# A nanobody against a Geobacteraceae DUF2190 domain

A glycine flanked by an arginine and an aspartate marks the site studied here, on a DUF2190 domain-containing protein from Geobacteraceae. Having no side chain, it leaves a stretch of backbone open between opposite charges. Every structure and binding outcome on this page was computed with a structure prediction model, and none was measured.

Target sequence: MRPGNRYNYFIQGAIPRYRFVTPGTVDRSVKVAAGATAPLIGVCHDINLADGERGDIVRDAMPEIEYGGTITRGDLLTADAEGRAIAVVDPAAGTTVYYGAIAEVSGVVGDICPTFLAIGKLIGPAV

Starting nanobody: DVQLQASGGGSVQAGGSLRLSCVASQNARISNYVGWYRQVPGSQRERVALIWLEYTYYAGSVEGRFTISRDNAKNSIYLQMNNLKPEDSAVYYCRALYDRFYWGQGTQVTVSS

Structure prediction before any mutation:
């Protein structure tokens, strides 16, 4: 597997390595994705990114992401409160959640595992 | 809304084969993320097979015996189940991802010793 394309962004708030990221509040910025309702654009890969620096975000291919829970191979993945990967659950009625990857391997909280980046959203039932 | 119709269940002796089918409604193309689940009474549904794009994934208990496939021309997903065991007896459900996850109604598979 080749590493994904890397894109340079301004970093808003420190981002630990192996986390999903979401758009920041200014042009060409990112921050850690803090939950399933954050739109996802990529992954902070193997380097911690400091607040106020420029850093590279992987936006395709098969980056590694830290698991925030128990994951089965093939699960759709979303962000937990710290931007780690957790399995998507069906959204509640009237809600939308975002997914960013599909698990290539099974694992548990703390494992750093390759994933297929695949960005999309799930819409819960109408209210 | 997408409707999924699962069929092909039935009774078979251990060692036998069955093929399950799941047809998506006429207005929906088959999804790139589709799977088969099964459930015995009193348990949660477990995923037995999944297709994501060209990749397939199987539960360990069915690997080598079950094959998931799809036919885009027929808007259908299949589960070929070979060398069936009594432990495979369950209600089987298909599931597909579109704007949300959709479930088919169940089809019963019963494997006798």
């Amino acid at each position: 597997m080749r590493p994904g394309n890397r894109y340079n962004y301004f970093i808003q708030g420190a981002i630990p390595r192996y986390r999903f990221v979401t758009p920041g509040t200014v042009d060409r910025s990112v921050k850690v994705a803090a939950g399933a309702t954050a739109p996802l654009i990529g992954v902070c890969h193997d380097i911690n990114l400091a607040d106020g620096e420029r850093g590279d975000i992987v936006r395709d291919a098969m980056p590694e992401i830290e698991y925030g829970g128990t994951i089965t191979r093939g699960d759709l993945l979303t962000a937990d409160a710290e931007g780690r990967a957790i399995a998507v659950v069906d959204p509640a009625a009237g809600t939308t959640v975002y997914y960013g990857a599909i698990a290539e391997v099974s694992g548990v909280v703390g494992d750093i595992c390759p994933t297929f980046l695949a960005i999309g959203k799930l819409i819960g039932p109408a209210v | 809304d997408v409707q999924l119709q699962a069929s092909g269940g039935g009774s078979v002796q251990a060692g036998g084969s069955l093929r399950l089918s799941c047809v998506a409604s006429q207005n929906a193309r088959i999804s790139n993320y589709v799977g088969w689940y099964r459930q015995v009474p009193g348990s949660q549904r477990e995923r037995v097979a999944l297709i994501w794009l060209e990749y397939t994934y199987y539960a360990g208990s069915v690997e080598g015996r079950f094959t998931i496939s799809r036919d885009n021309a027929k808007n259908s997903i299949y589960l070929q189940m070979n060398n069936l065991k009594p432990e495979d007896s369950a209600v089987y459900y298909c599931r597909a991802l579109y704007d949300r996850f959709y479930w088919g109604q169940g089809t019963q598979v019963t494997v006798s010793s």

Residues are numbered sequentially along each chain, without an antibody numbering scheme. In the starting model, the binder's Y33 (CDR1) hydrogen-bonded to the backbone of that glycine, G74, and lay against the target's L76 and I102. Framework residue R47 bonded to the backbone of target R73 and formed a salt bridge with target D75. CDR2 covered the target's R73, G74, I102 and F116, while CDR3 reached its L76, D90, Y99, L122 and I123.

Each mutant was built from, and compared with, the template, meaning the best design up to that point. All substitutions were in the binder.

## CDR3 and its partners in CDR2

F101W, in CDR3, was predicted to be helpful and became the template. The phenylalanine had rested against the target's L76, D90 and L122. Tryptophan kept those neighbours and added a hydrogen bond to D90, although the binder's L97 lost contact with L122. An indole offers both a nonpolar face and an NH donor, which probably suited a spot where leucines adjoin a carboxylate.

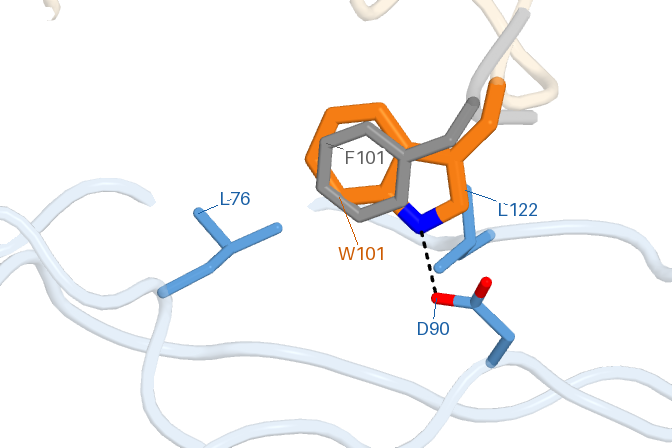
F101W beside target L76, D90 and L122, with the old side chain in gray, the new one in orange and target residues in blue. Only one of the repeated predictions is pictured each time, with dashes for its possible hydrogen bonds; a bond that most other predictions lack is treated as absent in the text.

With Y55F in CDR2 and R95N in CDR3, the modelled interaction got weaker. Position 55 stayed against target F116 without its hydroxyl. R95 had formed a salt bridge with target D90, whereas the shorter, neutral asparagine found no lasting partner. The missing bridge was the more visible change, but the pair could not be separated.

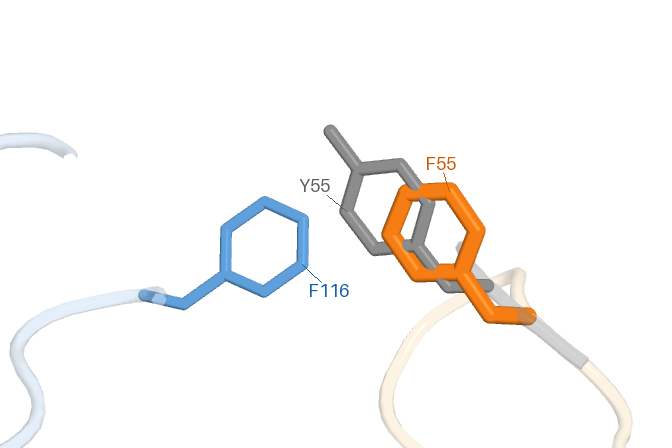
Y55F beside target F116.

Y57K in CDR2 together with R100Y in CDR3 was predicted to be very harmful. In the template, Y57 lay over the target's R73 and G74, while R100 leaned on I123 and hydrogen-bonded to the backbone of G124. The mutant could not be placed reliably on the target. A lysine near R73 and the removal of the arginine were both plausible causes.

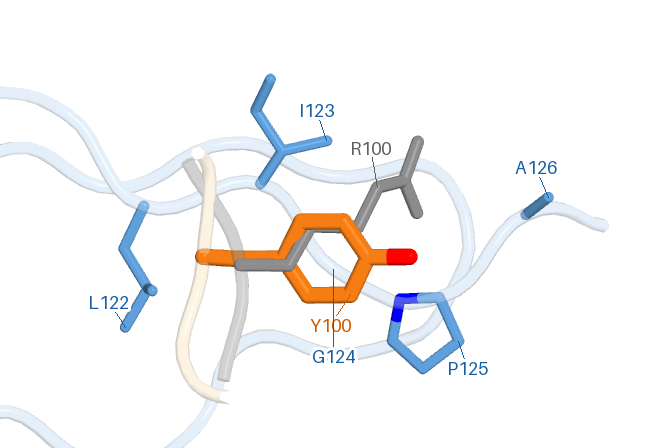
R100Y laid onto the template's pose, near target L122 to A126.

Predicted affinity fell sharply with R100L alone, and again no trustworthy complex emerged. Leucine might have replaced the arginine's nonpolar contact with target I123, but its side chain cannot donate a hydrogen bond to G124. This suggested that hydrophobicity was not enough at position 100.

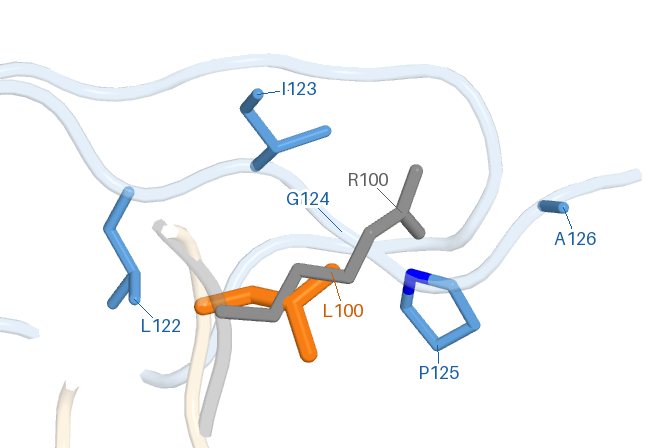
R100L laid onto the template's pose, near target I123, G124 and their neighbours.

The double mutant Y57G and R95F underperformed badly in silico. It removed both the ring over the target's R73 and G74 and the charge that paired with D90, and the model settled on no dependable arrangement. Glycine may also have loosened CDR2, but the damage could not be assigned to either substitution.

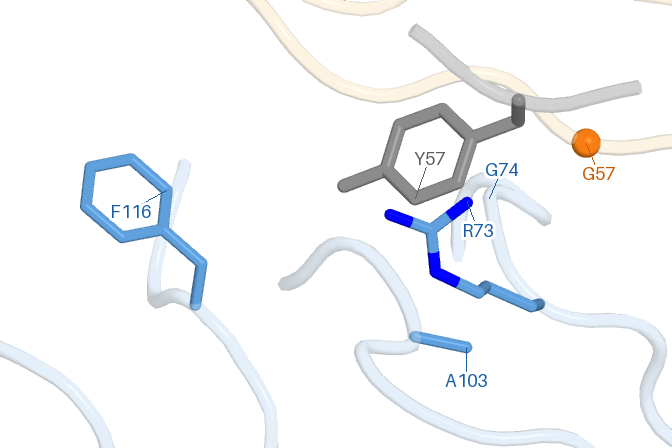
Y57G near target R73, G74, A103 and F116.

## CDR2 over R73, G74 and F116

Y57F raised predicted affinity and was carried forward alongside W101. The ring still covered the target's R73 and G74 and now also touched F116. Nearby, the binder's Y58 gained a backbone hydrogen bond to R73, and framework residue E63 gained a salt bridge with it. Dropping the hydroxyl may have let this part of the binder settle more closely around the arginine.

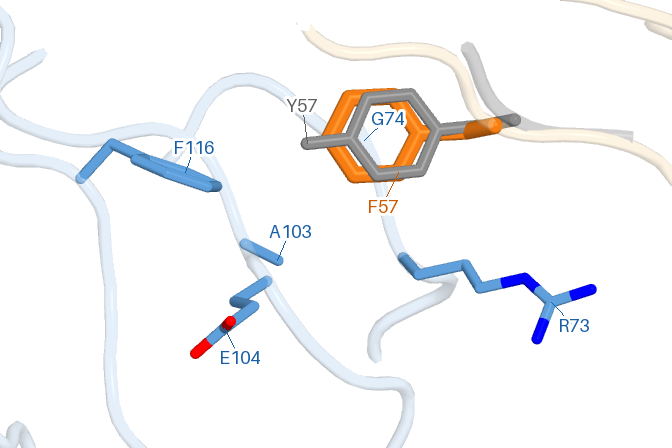
Y57F among target R73, G74, A103, E104 and F116.

Combining L50F and Y55F, both in CDR2, made the modelled interaction much weaker. The positions kept their respective target partners, G74 and F116, and the binder's R47 came into contact with G74. However, F57 left G74, the E63 bridge to R73 broke, and W101 lost its hydrogen bond to D90. A ring at 50 may have been too bulky, though this pair could not establish that.

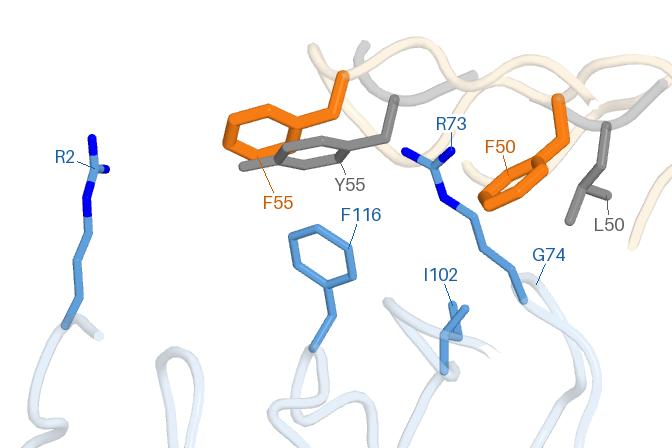
L50F and Y55F with target R2, R73, G74, I102 and F116.

Y55V was predicted to be harmless but brought no gain, so the template kept its tyrosine. Valine still reached target F116, and the binder's F57 picked up a contact with E104. The F116 contact apparently did not require an aromatic partner.

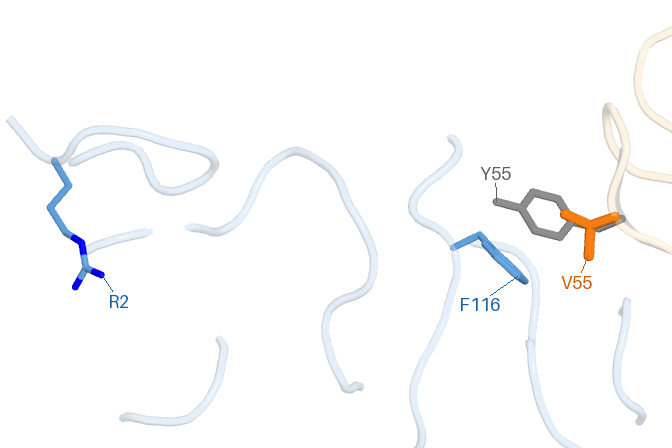
Y55V near target R2 and F116.

## The I123 segment and the CDR2 face

R100G caused a large fall in predicted affinity. Where arginine had lain along target I123 and bonded to G124, glycine only grazed L122 and I123. The backbone bond between binder Y58 and target R73 also disappeared. Losing the side chain, perhaps along with some CDR3 rigidity, probably left the loop poorly anchored.

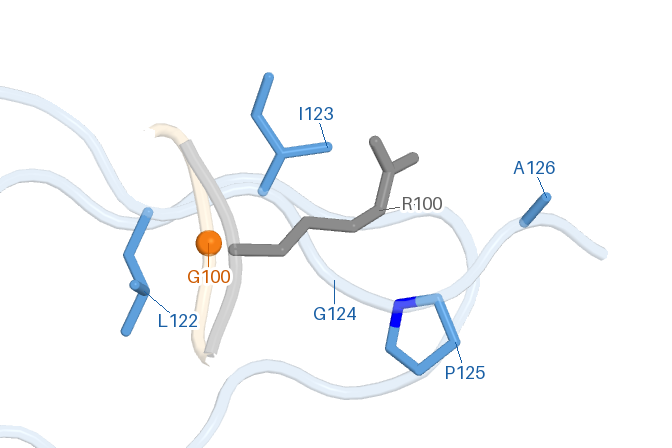
R100G beside target L122 to A126.

F57K was predicted to be severely harmful. The phenylalanine had touched the target's R73, G74 and F116, while the lysine mutant yielded no credible docked structure. This time the lysine was the only change, and a reasonable inference was that a positive charge sat badly next to R73.

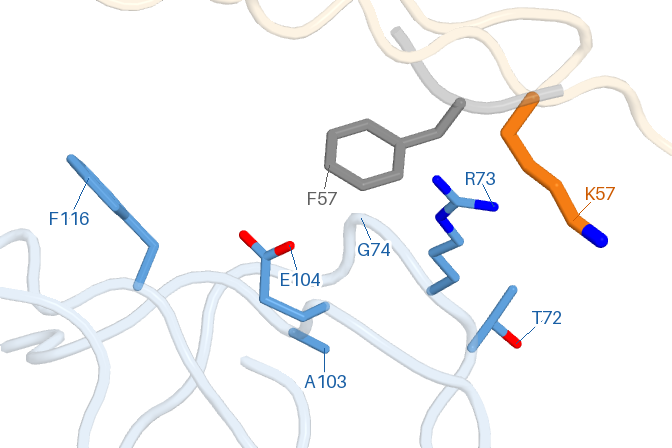
F57K near target R73, G74, E104 and F116.

The modelled interaction also got much weaker with D99R, in CDR3. Both residues formed a backbone-to-backbone hydrogen bond with target I123, but arginine lacked the aspartate's packing against that residue, and the binder's L97 lost contact with L76. Reversing the charge near target K121 and the binder's own R100 may have been unfavourable, although the aspartate had shown no salt bridge to the target.

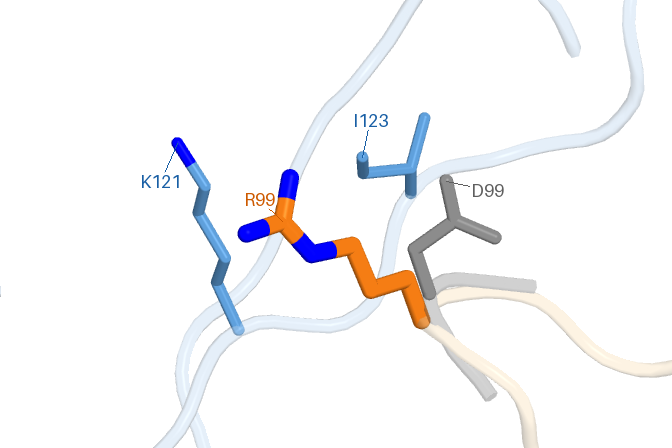
D99R beside target K121 and I123.

Y55R and Y58L, made together in CDR2, outperformed the template in silico, and both were adopted. Arginine lay against target F116 as tyrosine had, and leucine preserved the backbone hydrogen bond from position 58 to R73. The unchanged contacts did not explain the gain. Arginine can interact favourably with an aromatic ring, but neither substitution could be credited alone.

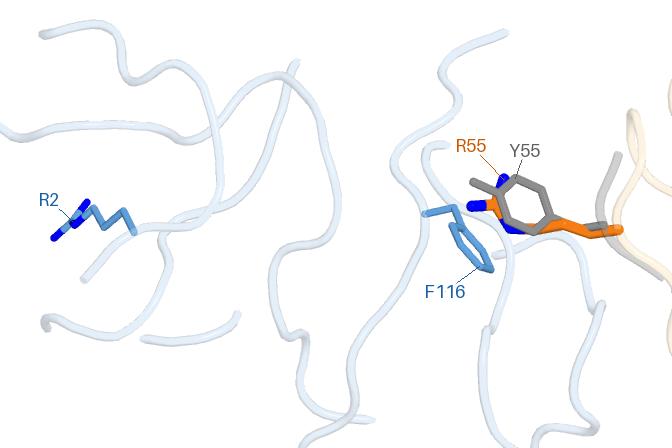
Y55R near target R2 and F116.

L50Y lowered predicted affinity steeply. Tyrosine touched target G74 as leucine had, and the binder's R47 moved against G74 too. Meanwhile F57 lost G74, E63 lost its bridge to R73, and R100 lost its contact with I123. The rearrangement around G74 echoed the mutant containing L50F, which suggested that a ring at 50 crowded its neighbours off the target.

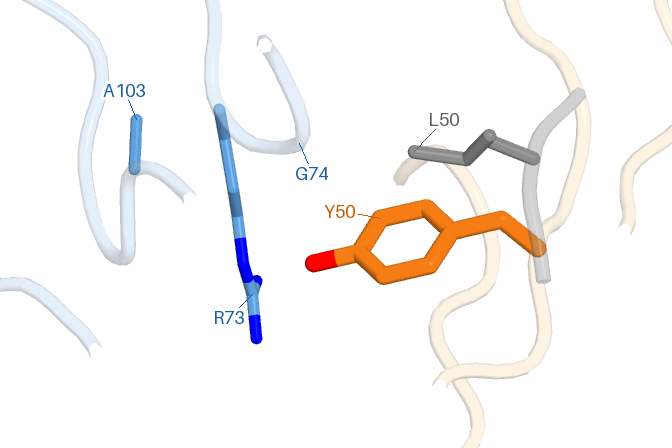
L50Y beside target R73, G74 and A103.

R100Y, now on its own, was predicted to be harmful. Tyrosine maintained the contact with target I123 but not the hydrogen bond to the G124 backbone. The setback was milder than those seen with leucine or glycine, although on a different template. A large side chain seemed able to do only part of the arginine's job.

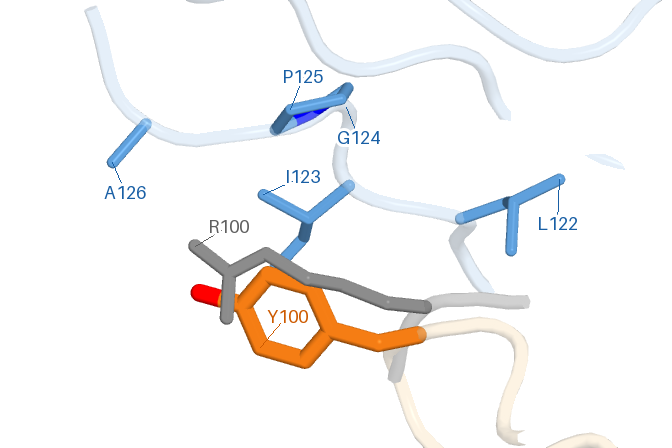
R100Y beside target L122 to A126.

The R55F mutant underperformed in silico. Either side chain lay against target F116, so the contacts offered no explanation. With L58 held constant, arginine was preferred to phenylalanine, which showed that pairing one ring with another was no advantage in this model.

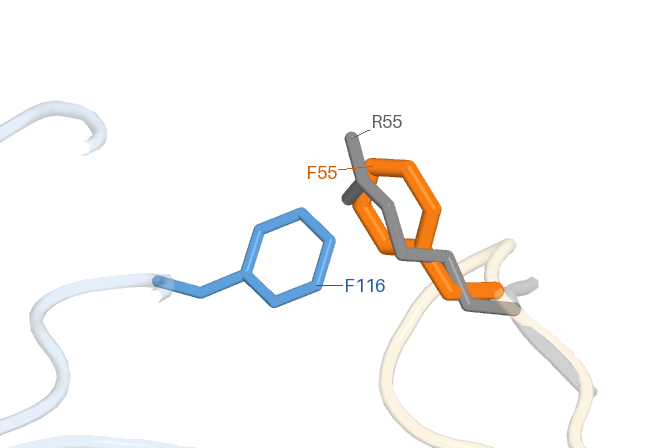
R55F beside target F116.

R55Y combined with W101R greatly weakened the modelled interaction, and the binder shifted on the target. Tyrosine had no stable contact where R55 had met F116. Arginine at 101 merely brushed I123, giving up the tryptophan's hold on L76, D90 and L122. The binder's R45 now paired with D90, and Y33 and R47 made new contacts with G74, but F57 left G74 and both L58 and E63 lost their bonds to R73. Removing the indole was a plausible trigger, though it was not tested alone.

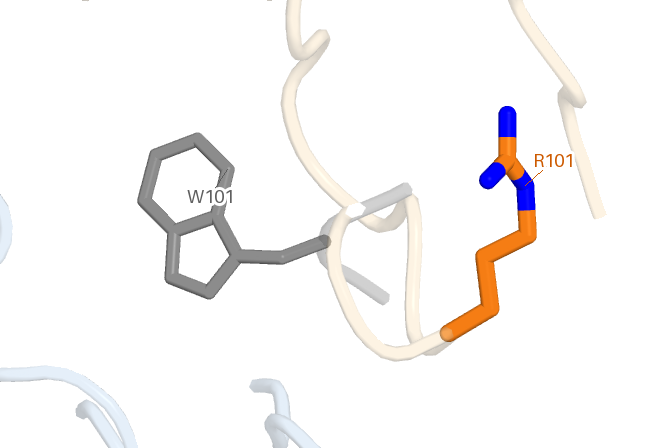
W101R, with the template laid onto the mutant's pose and no target residue drawn.

R100G, repeated on the newer template, was again predicted to be very harmful. As before, the contact with target I123 dwindled to a light touch on L122 and I123, and the G124 hydrogen bond vanished. No other contact was lost this time, which pointed to position 100 itself as the cause.

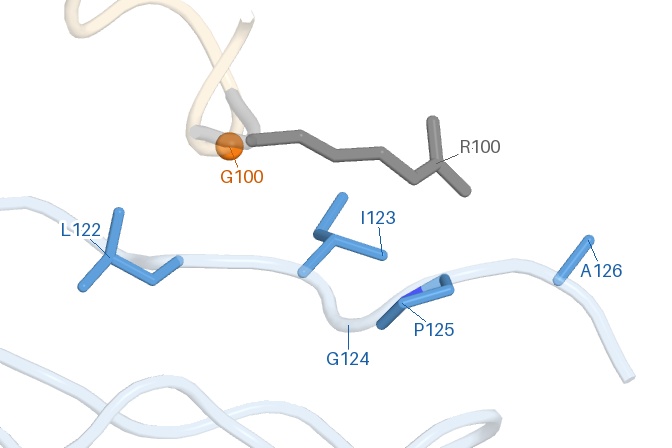
R100G on the newer template, near target I123, G124 and their neighbours.

## Around G74

F57N left predicted affinity about level and was not adopted. Phenylalanine had touched the target's R73 and G74 in this template, whereas asparagine reached only R73. The binder's W52 moved from F116 to R73 and G74, L53 took up contact with F116 as R55 let go, and L58 lost its backbone bond to R73. CDR2 seemed to compensate by repacking, so a ring at 57 was not indispensable.

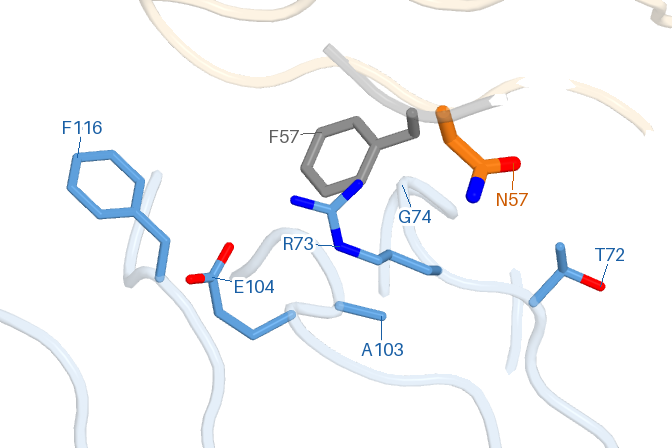
F57N among target R73, G74, E104 and F116.

Y33D, in CDR1, brought a large drop in predicted affinity and left the binder's placement uncertain. The tyrosine had hydrogen-bonded to the backbone of target G74 while resting on L76 and I102. Aspartate was probably too short for that bond, and it would have put a negative charge beside nonpolar residues and near target D75.

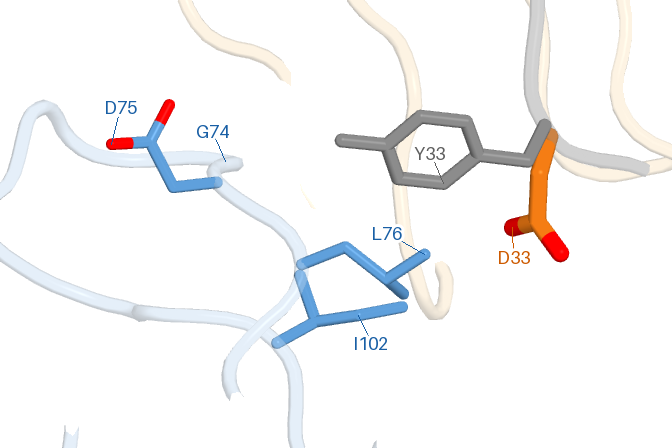
Y33D laid onto the template's pose, near target G74, D75, L76 and I102.

## The resulting complex

The best design overall carried Y55R, F57 in place of Y57, Y58L and F101W. It far outperformed the starting nanobody in silico, and its interface was predicted with confidence.

Final nanobody: DVQLQASGGGSVQAGGSLRLSCVASQNARISNYVGWYRQVPGSQRERVALIWLERTFLAGSVEGRFTISRDNAKNSIYLQMNNLKPEDSAVYYCRALYDRWYWGQGTQVTVSS

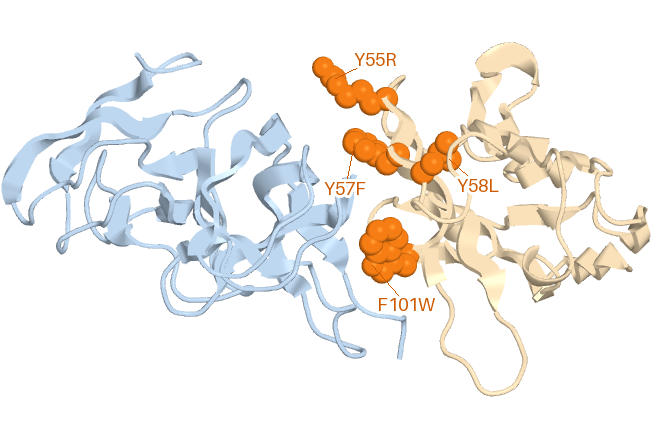
The whole final complex, with the target in pale blue, the binder in pale orange and the side chains that differ from the start as orange spheres.

## What this target wants from a binder

Around the target's R73 and G74, the predictions favoured binder Y33, which combined a backbone hydrogen bond with nonpolar contact, and a compact leucine at 50. At 57 they favoured a neutral residue: phenylalanine beat tyrosine, and asparagine did about as well as phenylalanine. Binder R47, E63 and the backbone of 58 supplied further polar contacts to the R73–D75 stretch, although R47 and E63 were never varied.

At target F116, next to the binder's W52, arginine at 55 was preferred to phenylalanine, and the gain over tyrosine came jointly with leucine at 58. In CDR3, the predictions favoured tryptophan at 101, touching L76 and L122 while bonding to D90, and arginine at 100, lying along I123 and bonding to G124. Aspartate at 99 fared far better than arginine. R95 and its bridge to D90 also looked worth keeping, though that position was changed only in double mutants.

The predictions argued against aspartate at 33, rings at 50, positive charge at 57 or 99, and replacing R100 with glycine, leucine or tyrosine.